The target is a lipocalin.

Target sequence: MKLLVLFATLGLAACQVKQEGNPDWADETKFGEYQNSWQSIQGDQASRYYLYQSTYNTDPIWGEEFYCVSVTGTVDQTAEKTVNAKILYKNKVHKELQTSEEKVTAIKTYGYTKQENGIMYLAKEGQTFNDTLVFSDDNCDIFYTGDKNFELWVNEKKIKGVPSCCKFAFSYFARNFGKIHNIYTDDCYLAPGSVAGESK

Starting binder sequence: EEDLFLQAIKLFKLLDKYLEKHGDKVSPEQIYKEAEKHSEDFKEILIEALEEAIDEDDKKEAAEELAENLFEKFFEFFEEAEEE

Folding the sequences together gives this model.
Amino acid sequence: MKLLVLFATLGLAACQVKQEGNPDWADETKFGEYQNSWQSIQGDQASRYYLYQSTYNTDPIWGEEFYCVSVTGTVDQTAEKTVNAKILYKNKVHKELQTSEEKVTAIKTYGYTKQENGIMYLAKEGQTFNDTLVFSDDNCDIFYTGDKNFELWVNEKKIKGVPSCCKFAFSYFARNFGKIHNIYTDDCYLAPGSVAGESK
Amino acid sequence: EEDLFLQAIKLFKLLDKYLEKHGDKVSPEQIYKEAEKHSEDFKEILIEALEEAIDEDDKKEAAEELAENLFEKFFEFFEEAEEE
């Protein structure tokens, strides 16, 4: 066996290892067109998105056993790639809709260089959090959170019949979790224009 | 050549069109033809799922069974691929 064959093999392996230890979905060349976070968060201005399923259901802001979580947004004309998000939710303690308002900025994560594939927002205590958009299309967005959880957000136009593509993609990303939480139920649906305090 | 997850996504998008208002514009035969373009890893799974659904007389019921079969078989396939 020749030494040149061994070096050629090692060279190919080194090129593949240059993926920098990123998760498989964090590859801008392969997946970037499904991961445009600026395009995704702008969509919140046109449609409400519901958190359909997630790998967790307890959060410092949304509380314990949260459900009926949804978001709308308004582009902040004074900041680059920024949306003022209005999040509605219920939880174990509060059965009436609660509101959280957050400034959300599209950012690059995992060494991306061509387009934003994540979002940044400020928590109450001044900590910043980064979530990464792992998949998106016109119907749904899948985020990987800073706490290493997955979220499936679905456009209100599709929430009554979530596309198989969205369900498959989320099941794929969430495959190592023991429990998937159904955050949305039919009782959560909000008719367009029915929510007080929606920004226009 | 193309990533297997992305190939599955494209097939599920075609299936979603079949299940929705475009059922008369997209048929099980078109889904079969799309499956023939993908890697051998998916071809057997897709053929099995299509064969089970084709026996249904009602187009809508056939499409719903196809979606369920594909979801189950792809989920199992990707679980096995992860164990590598």
């Amino acid at each position: 066996m020749k030494l040149l064959v061994l070096f050629a093999t090692l060279g190919l392996a080194a090129c593949q290892v240059k993926q920098e230890g990123n998760p498989d979905w964090a590859d801008e060349t392969k997946f970037g067109e499904y991961q445009n976070s600026w395009q995704s968060i702008q969509g919140d201005q046109a449609s409400r998105y519901y958190l359909y399923q997630s790998t967790y259901n307890t959060d410092p802001i949304w509380g314990e056993e949260f459900y009926c979580v949804s978001v709308t947004g308004t582009v902040d004309q004074t900041a680059e790639k920024t949306v003022n998000a209005k999040i509605l939710y219920k939880n174990k303690v509060h059965k009436e809709l609660q509101t959280s308002e957050e400034k959300v900025t599209a950012i690059k994560t995992y060494g991306y260089t061509k387009q934003e594939n994540g979002i940044m927002y400020l928590a109450k205590e001044g900590q910043t959090f980064n979530d990464t958009l792992v998949f998106s299309d016109d119907n749904c967005d899948i985020f990987y959170t800073g706490d290493k959880n997955f979220e499936l957000w679905v456009n209100e136009k599709k929430i009554k019949g979530v596309p198989s593509c969205c369900k498959f993609a989320f099941s794929y990303f969430a495959r190592n979790f023991g429990k998937i939480h159904n955050i949305y139920t039919d009782d959560c649906y909000l008719a367009p224009g029915s929510v007080a305090g929606e920004s226009k | 050549e193309e990533d297997l997850f992305l190939q599955a996504i494209k097939l599920f998008k075609l299936l979603d069109k079949y299940l929705e208002k475009h059922g008369d514009k997209v048929s099980p035969e078109q889904i079969y033809k799309e499956a023939e373009k993908h890697s051998e890893d998916f071809k057997e799974i897709l053929i099995e799922a299509l064969e089970e659904a084709i026996d249904e007389d009602d187009k809508k019921e056939a499409a719903e069974e196809l979606a369920e079969n594909l979801f189950e078989k792809f989920f199992e396939f990707f679980e096995e691929a992860e164990e590598e």

The structures here are computed, and every effect on binding is judged from those predictions rather than measured.

If I introduce E82Q into the binder, does predicted binding go down? No, it holds about steady. Glu82, in the binder's fourth helix, lies against the target's Arg175 and forms a salt bridge with it. Neutral glutamine keeps no steady contact with the target, which suggests that this charge pair contributes little. The starting sequence remains the working design.

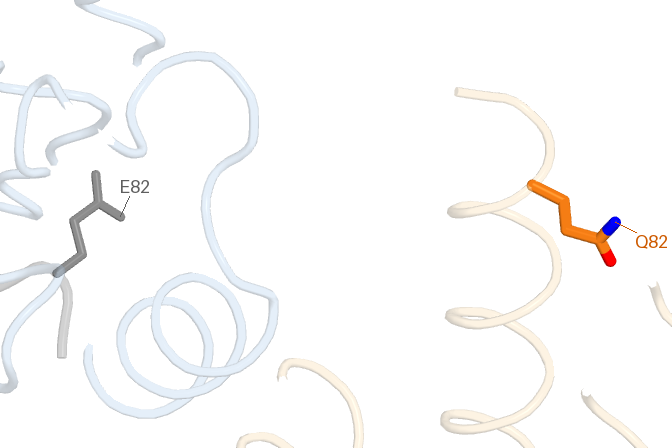
E82Q, with the old binder laid onto the new pose and no target residue near enough to draw; in close-ups, old side chains are gray, new ones orange and target residues blue. Each close-up shows one of several predicted models, with close polar atoms joined by dashes; the text goes by what most predictions agree on, which may be fewer bonds.

Is the L11V mutant predicted to bind more tightly than the working design? Yes, more tightly. Position 11 is in the binder's first helix, and neither leucine nor valine makes lasting contact with the target. The gains appear in the fourth helix, where Phe74 now meets the target's Tyr172 and Phe78 meets its Arg175. Perhaps the smaller side chain lets the binder's helices settle differently. L11V joins the working design.

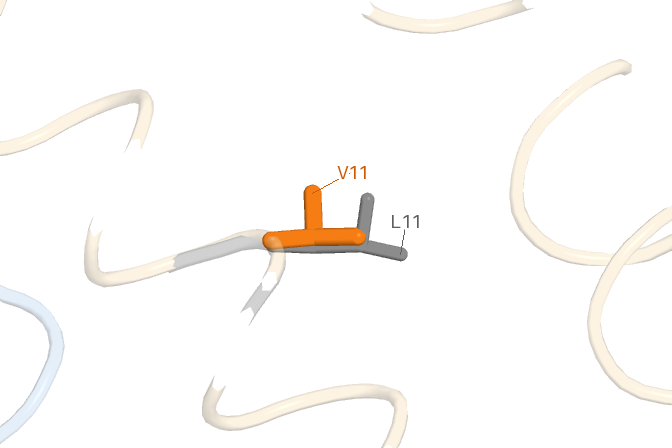
L11V, with no target residue close enough to be drawn.

Are F12S and F71L together expected to increase affinity? No, a large decrease is expected. The binder's Phe12 rests on the target's Ser164, Cys165 and Phe168, while its Phe71 rests on Phe168 and Ser171. With serine and leucine in their places, the model finds no reliable way to dock the binder. Removing both rings probably strips too much nonpolar cover from Phe168, though we cannot divide the blame between the substitutions. Both are dropped.

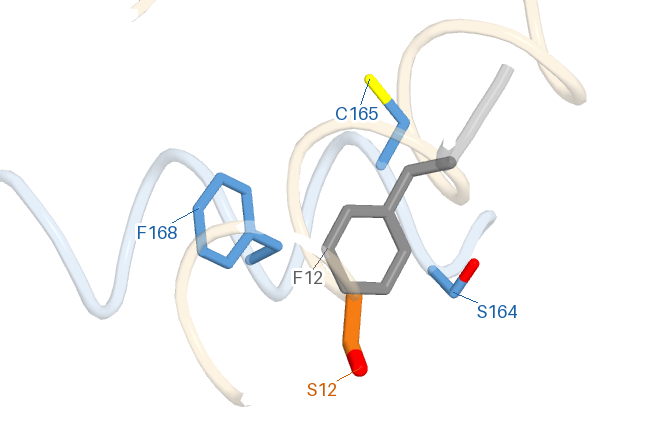
F12S laid onto the earlier design's pose, with the target's Ser164, Cys165 and Phe168.

Any predicted benefit from F12A alone? None, it is a liability. Alanine still touches the target's Cys165 but no longer reaches Ser164 or Phe168, and the binder's Phe71 shifts from Ser171 to Ser164. A methyl group seems too small to fill this space, so Phe12 stays.

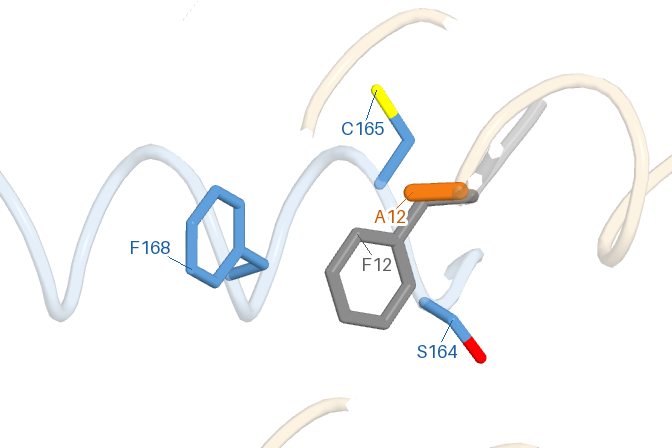
F12A beside the target's Ser164, Cys165 and Phe168.

Is the D16Q mutant modelled as a worse binder than the working design? Yes, far worse. Asp16, in the binder's first helix, sits against the target's Pro163 and Ser164, hydrogen bonding to the Ser164 side chain and to the backbone of Ser164 and Cys165. That is where a target helix begins, and a short, negatively charged side chain is well suited to the exposed backbone NH groups at such a site. Glutamine is longer and neutral, and the mutant has no convincing bound arrangement. We keep Asp16.

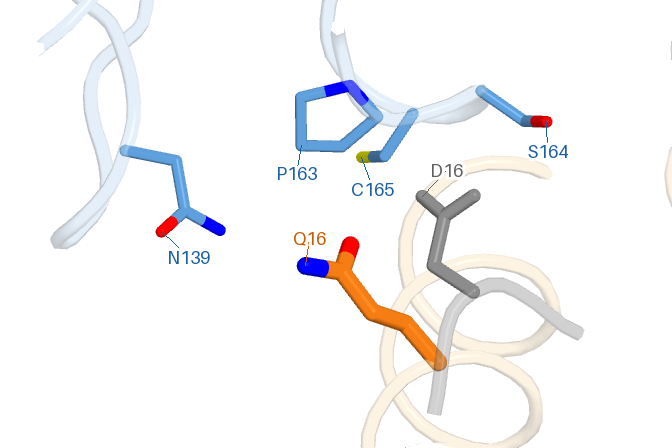
D16Q with the target's Asn139, Pro163, Ser164 and Cys165.

If I introduce F12L, does predicted binding go down? Yes, it drops sharply. Leucine holds on to the target's Cys165 and Phe168 but gives up Ser164. Other binder residues also slip: Ile9 leaves Phe168, Phe71 leaves Ser171, and Phe74 leaves Tyr172. With these neighbours, the smaller side chain appears to unsettle the surrounding packing, although the contacts do not explain why it costs more than alanine. The working design is unchanged.

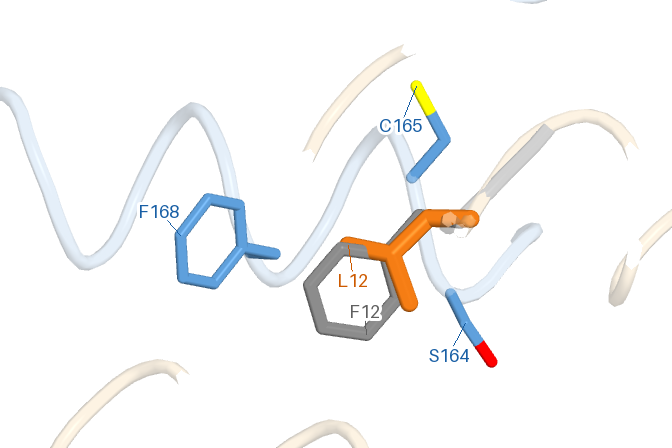
F12L against the target's Ser164, Cys165 and Phe168.

Does the F78E mutant bind more tightly in the model than the working design? No, about as tightly. Phe78, in the binder's fourth helix, lies on the target's Tyr172 and Arg175. Glutamate could in principle pair with that arginine, but it holds neither residue. Together with E82Q, this suggests that the end of the fourth helix carries little of the load. Phe78 is retained.

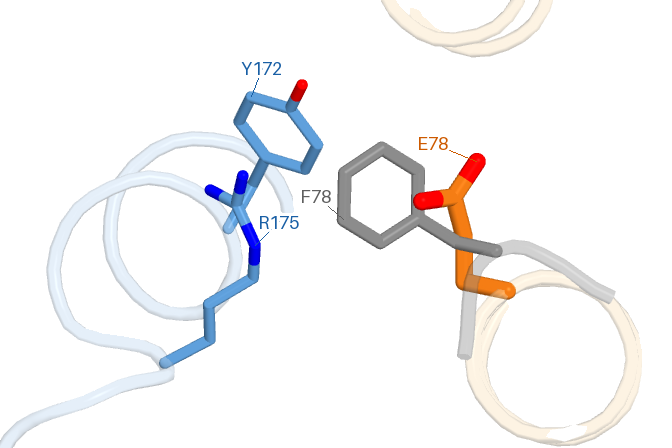
F78E near the target's Tyr172 and Arg175.

Is F5M expected to increase the binder's affinity? No, a decrease is expected. Phe5, early in the binder's first helix, nestles among the target's Phe168, Ala169, Tyr172 and Phe173. Methionine touches the same residues, yet the binder's Ile9 loses Phe168, Phe74 loses Tyr172, and Phe78 loses Arg175. A flat, rigid ring probably fits this aromatic pocket better than a flexible chain, and may steady the rest of the interface. Phe5 stays.

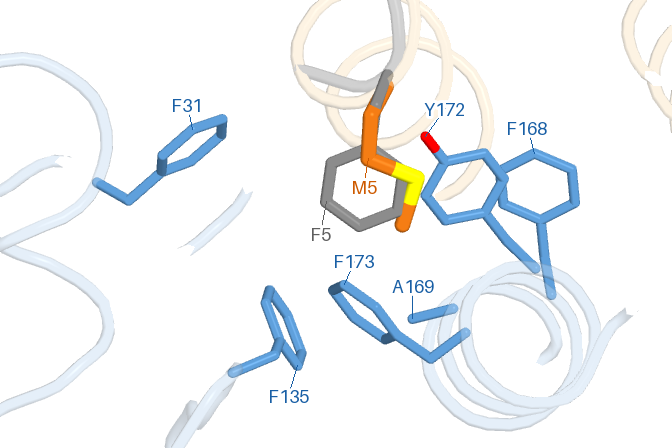
F5M among the target's Phe31, Phe135, Phe168, Ala169, Tyr172 and Phe173.

Does L6R bring any predicted benefit? No, it does harm. Leu6, in the binder's first helix, leans on the target's Phe31 and Tyr34, whereas arginine keeps only Phe31. A compact hydrocarbon side chain likely suits these rings better than a long one with a charged tip that needs water or a partner. We keep the leucine.

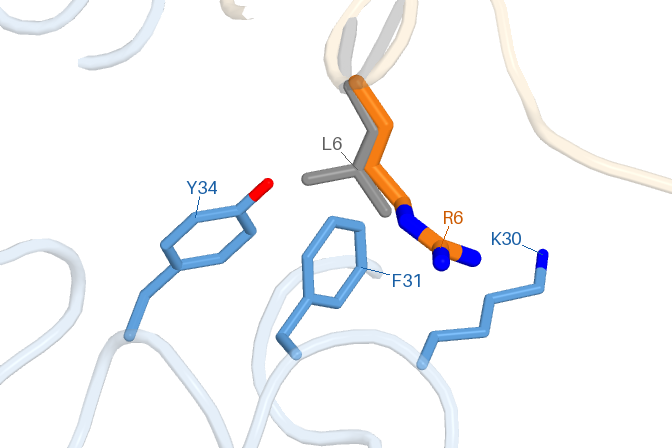
L6R with the target's Lys30, Phe31 and Tyr34.

Is a mutant carrying D3I and F5I predicted to be worse than the working design? Yes, it is worse. Asp3, in the binder's opening loop, touches the target's Phe31, a contact that Ile3 does not keep. Ile5 picks up Phe31 and retains Phe168 and Tyr172, but lets go of Ala169 and Phe173.

The rest of the binder readjusts. Glu2 reaches the target's Lys30, Ile9 trades Cys165 for Phe173, Phe78 trades Arg175 for Phe168, and Phe74 loses Tyr172. A poorer fit in the aromatic pocket would agree with F5M, but the effect of D3I cannot be separated out. Neither substitution is kept.

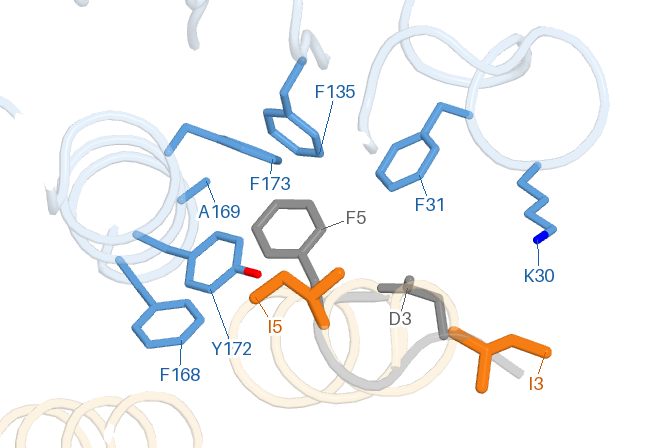
F5I and D3I with the target's Lys30, Phe31, Phe135, Phe168, Ala169, Tyr172 and Phe173.

If I introduce A8E, does computed binding go down? Yes, it falls steeply. Ala8, in the binder's first helix, sits directly against the ring of the target's Phe168, and with glutamate there the model cannot place the binder with confidence. The likely trouble is both bulk and charge in a tight, nonpolar spot. Ala8 remains.

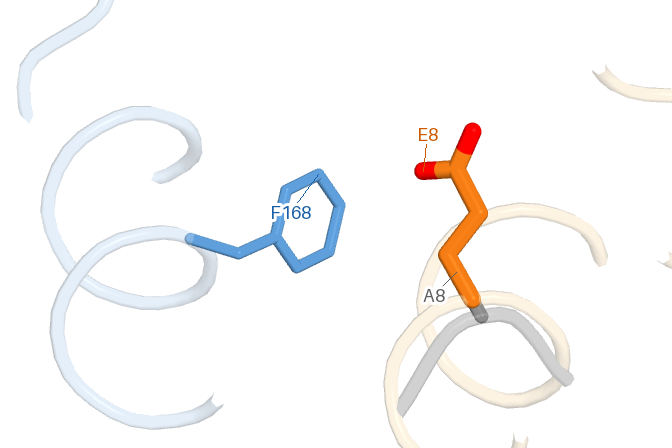
A8E beside the target's Phe168.

Is the D16N mutant predicted to bind more tightly than the working design? No, far less tightly. Asparagine has nearly the size and shape of aspartate, yet the hydrogen bonds to the target's Ser164 and Cys165 give way to no dependable complex at all. This sharpens the lesson of D16Q, since the right length is evidently not enough. The site seems to need the charged carboxylate, whose oxygens can both accept hydrogen bonds. Asp16 stays.

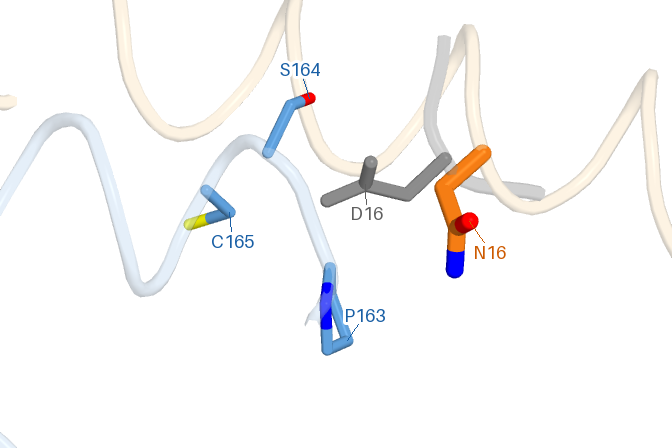
D16N laid onto the earlier design's pose, with the target's Pro163, Ser164 and Cys165.

Should we expect F5H with E20D to increase affinity? No, we should expect a large decrease. Histidine puts a smaller, more polar ring where the binder's Phe5 meets the target's aromatic pocket. Aspartate shortens Glu20, which reaches from the first helix to form a salt bridge with the target's Lys158. No trustworthy docking emerges. The other substitutions at position 5 make histidine a plausible culprit, but E20D is not tested alone. Both are set aside.

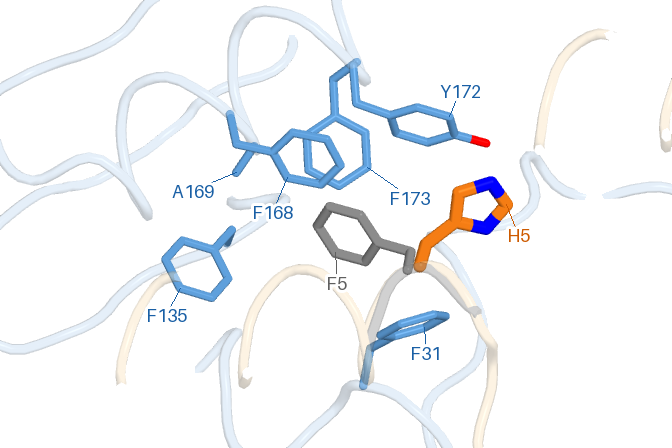
F5H with the target's Phe31, Phe135, Phe168, Ala169, Tyr172 and Phe173.

Any binding benefit from I9W together with L66F? Yes, a predicted benefit. Ile9, in the binder's first helix, touches the target's Phe135, Cys165 and Phe168. Tryptophan gives up Phe168, keeps the others and extends to Tyr34 and Asp137. Position 66, in the fourth helix, stays clear of the target as either leucine or phenylalanine.

Near the tryptophan, the binder's Asp3 gains Lys30, Phe5 gains Phe31, and Leu6 gains Phe135. Meanwhile Phe71, Phe74 and Phe78 release Ser171, Tyr172 and Arg175, respectively. The broad indole ring may draw the first helix toward the target's Phe31 and Tyr34, but Phe66 could also help from within the binder, so the credit belongs to the pair. Both enter the working design.

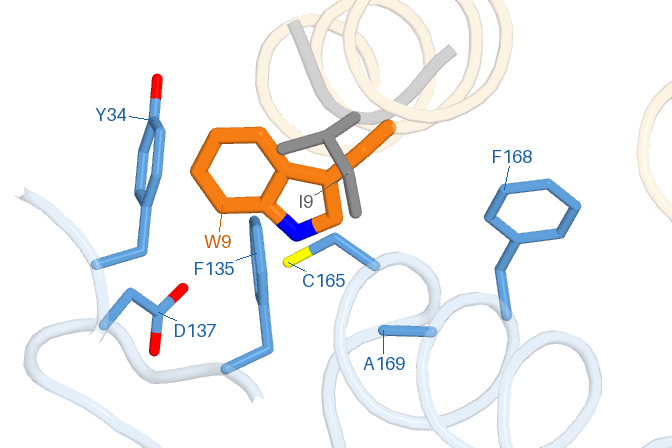
I9W with the target's Tyr34, Phe135, Asp137, Cys165, Phe168 and Ala169.

On this background, is the F12L mutant predicted to be worse than the working design? No, it is better. As before, leucine touches the target's Cys165 and Phe168 and gives up Ser164. This time the binder's Phe71 moves onto Ser164, while Asp16 loses its hydrogen bond to that side chain but keeps those to the backbone.

Why the reversal? The contacts that F12L previously disrupted elsewhere are already absent now that Trp9 and Phe66 are in place. Perhaps leucine has less to disturb, and fits better than phenylalanine beside a bulky tryptophan. A substitution's value depends on its surroundings, and here F12L is carried forward.

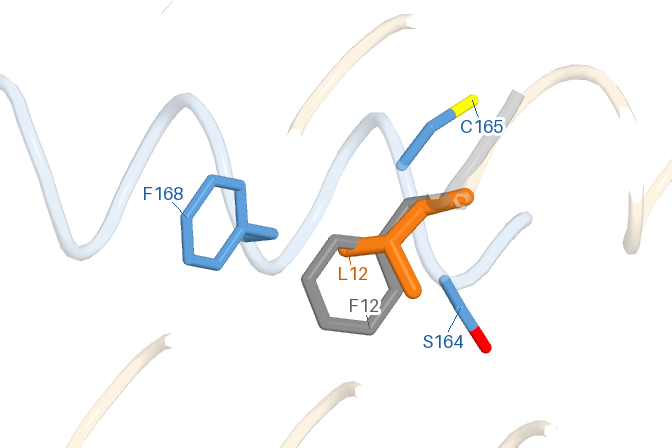
F12L with the target's Ser164, Cys165 and Phe168.

If I introduce E65K, does predicted binding go down? Yes, by a wide margin. Position 65, in the binder's fourth helix, has no stable contact with the target before or after, and the only loss is between the binder's Phe71 and the target's Ser164. That hardly explains so large a drop. Reversing the charge might disturb the binder's own fold or its longer-range electrostatics. We keep Glu65.

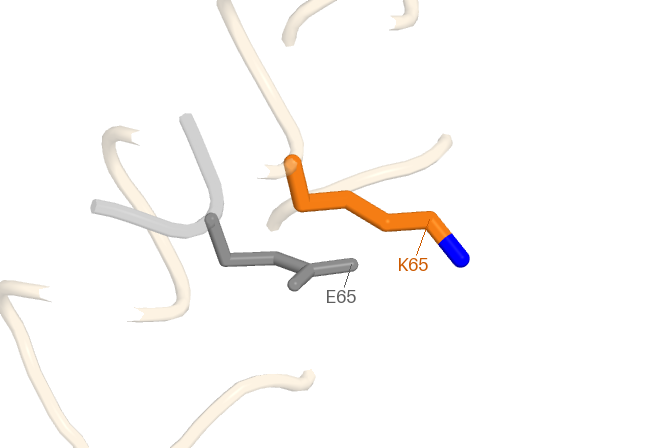
E65K, with no target residue close enough to be drawn.

Does the K10Q mutant bind more tightly in the model than the working design? No, less tightly. Lys10, in the binder's first helix, only grazes the target's Tyr34, and glutamine does the same. The contacts offer no explanation, and Lys10 stays.

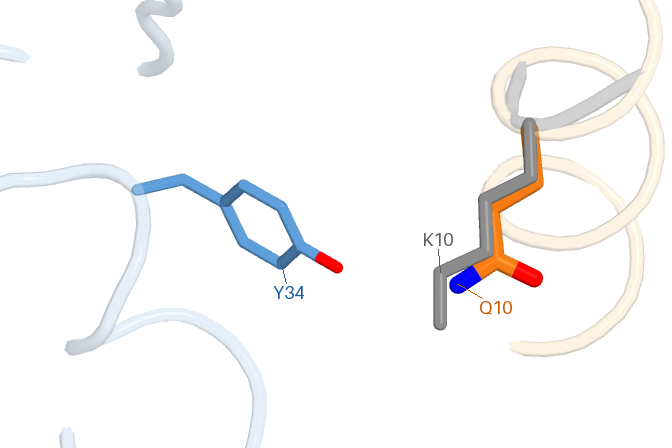
K10Q beside the target's Tyr34.

The best design overall therefore carries I9W, L11V, F12L and L66F. Its complex is modelled with confidence, and it is predicted to bind far better than the starting design.

Final binder sequence: EEDLFLQAWKVLKLLDKYLEKHGDKVSPEQIYKEAEKHSEDFKEILIEALEEAIDEDDKKEAAEEFAENLFEKFFEFFEEAEEE

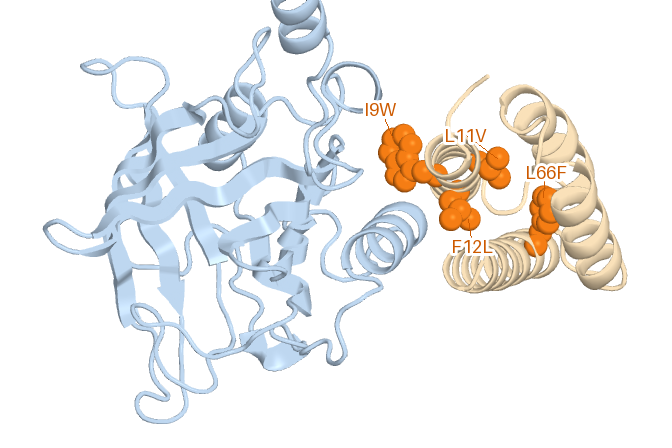
The whole final complex, with the target pale blue, the binder pale orange and side chains that differ from the start shown as orange spheres.

So what does this target want from a binder? The predictions favor a nonpolar face on the first helix, fitted around the target's Phe168 and its aromatic neighbours. That means phenylalanine at binder position 5, leucine at 6 and a small alanine at 8. Position 12 needs a sizeable hydrophobic side chain: phenylalanine in the earlier setting, leucine once Trp9 and Phe66 are present. The fourth helix adds further cover for Phe168 through Phe71 and Phe74.

Among the polar contacts, the predictions most clearly favor the binder's Asp16, bonded to the backbone of the target's Ser164 and Cys165. Salt bridges flank the core, from the binder's Asp3 to Lys30, Lys13 to Asp137 and Asp138, and Glu20 to Lys158, though none is tested in isolation. Binder positions 78 and 82 appear more forgiving.

The predictions argue against charge at positions 6 and 8, neutral amides at 16, and replacing the ring at 5. They also favor keeping Val11, Lys10 and Glu65, which shows that residues with little or no target contact can still matter to modelled binding.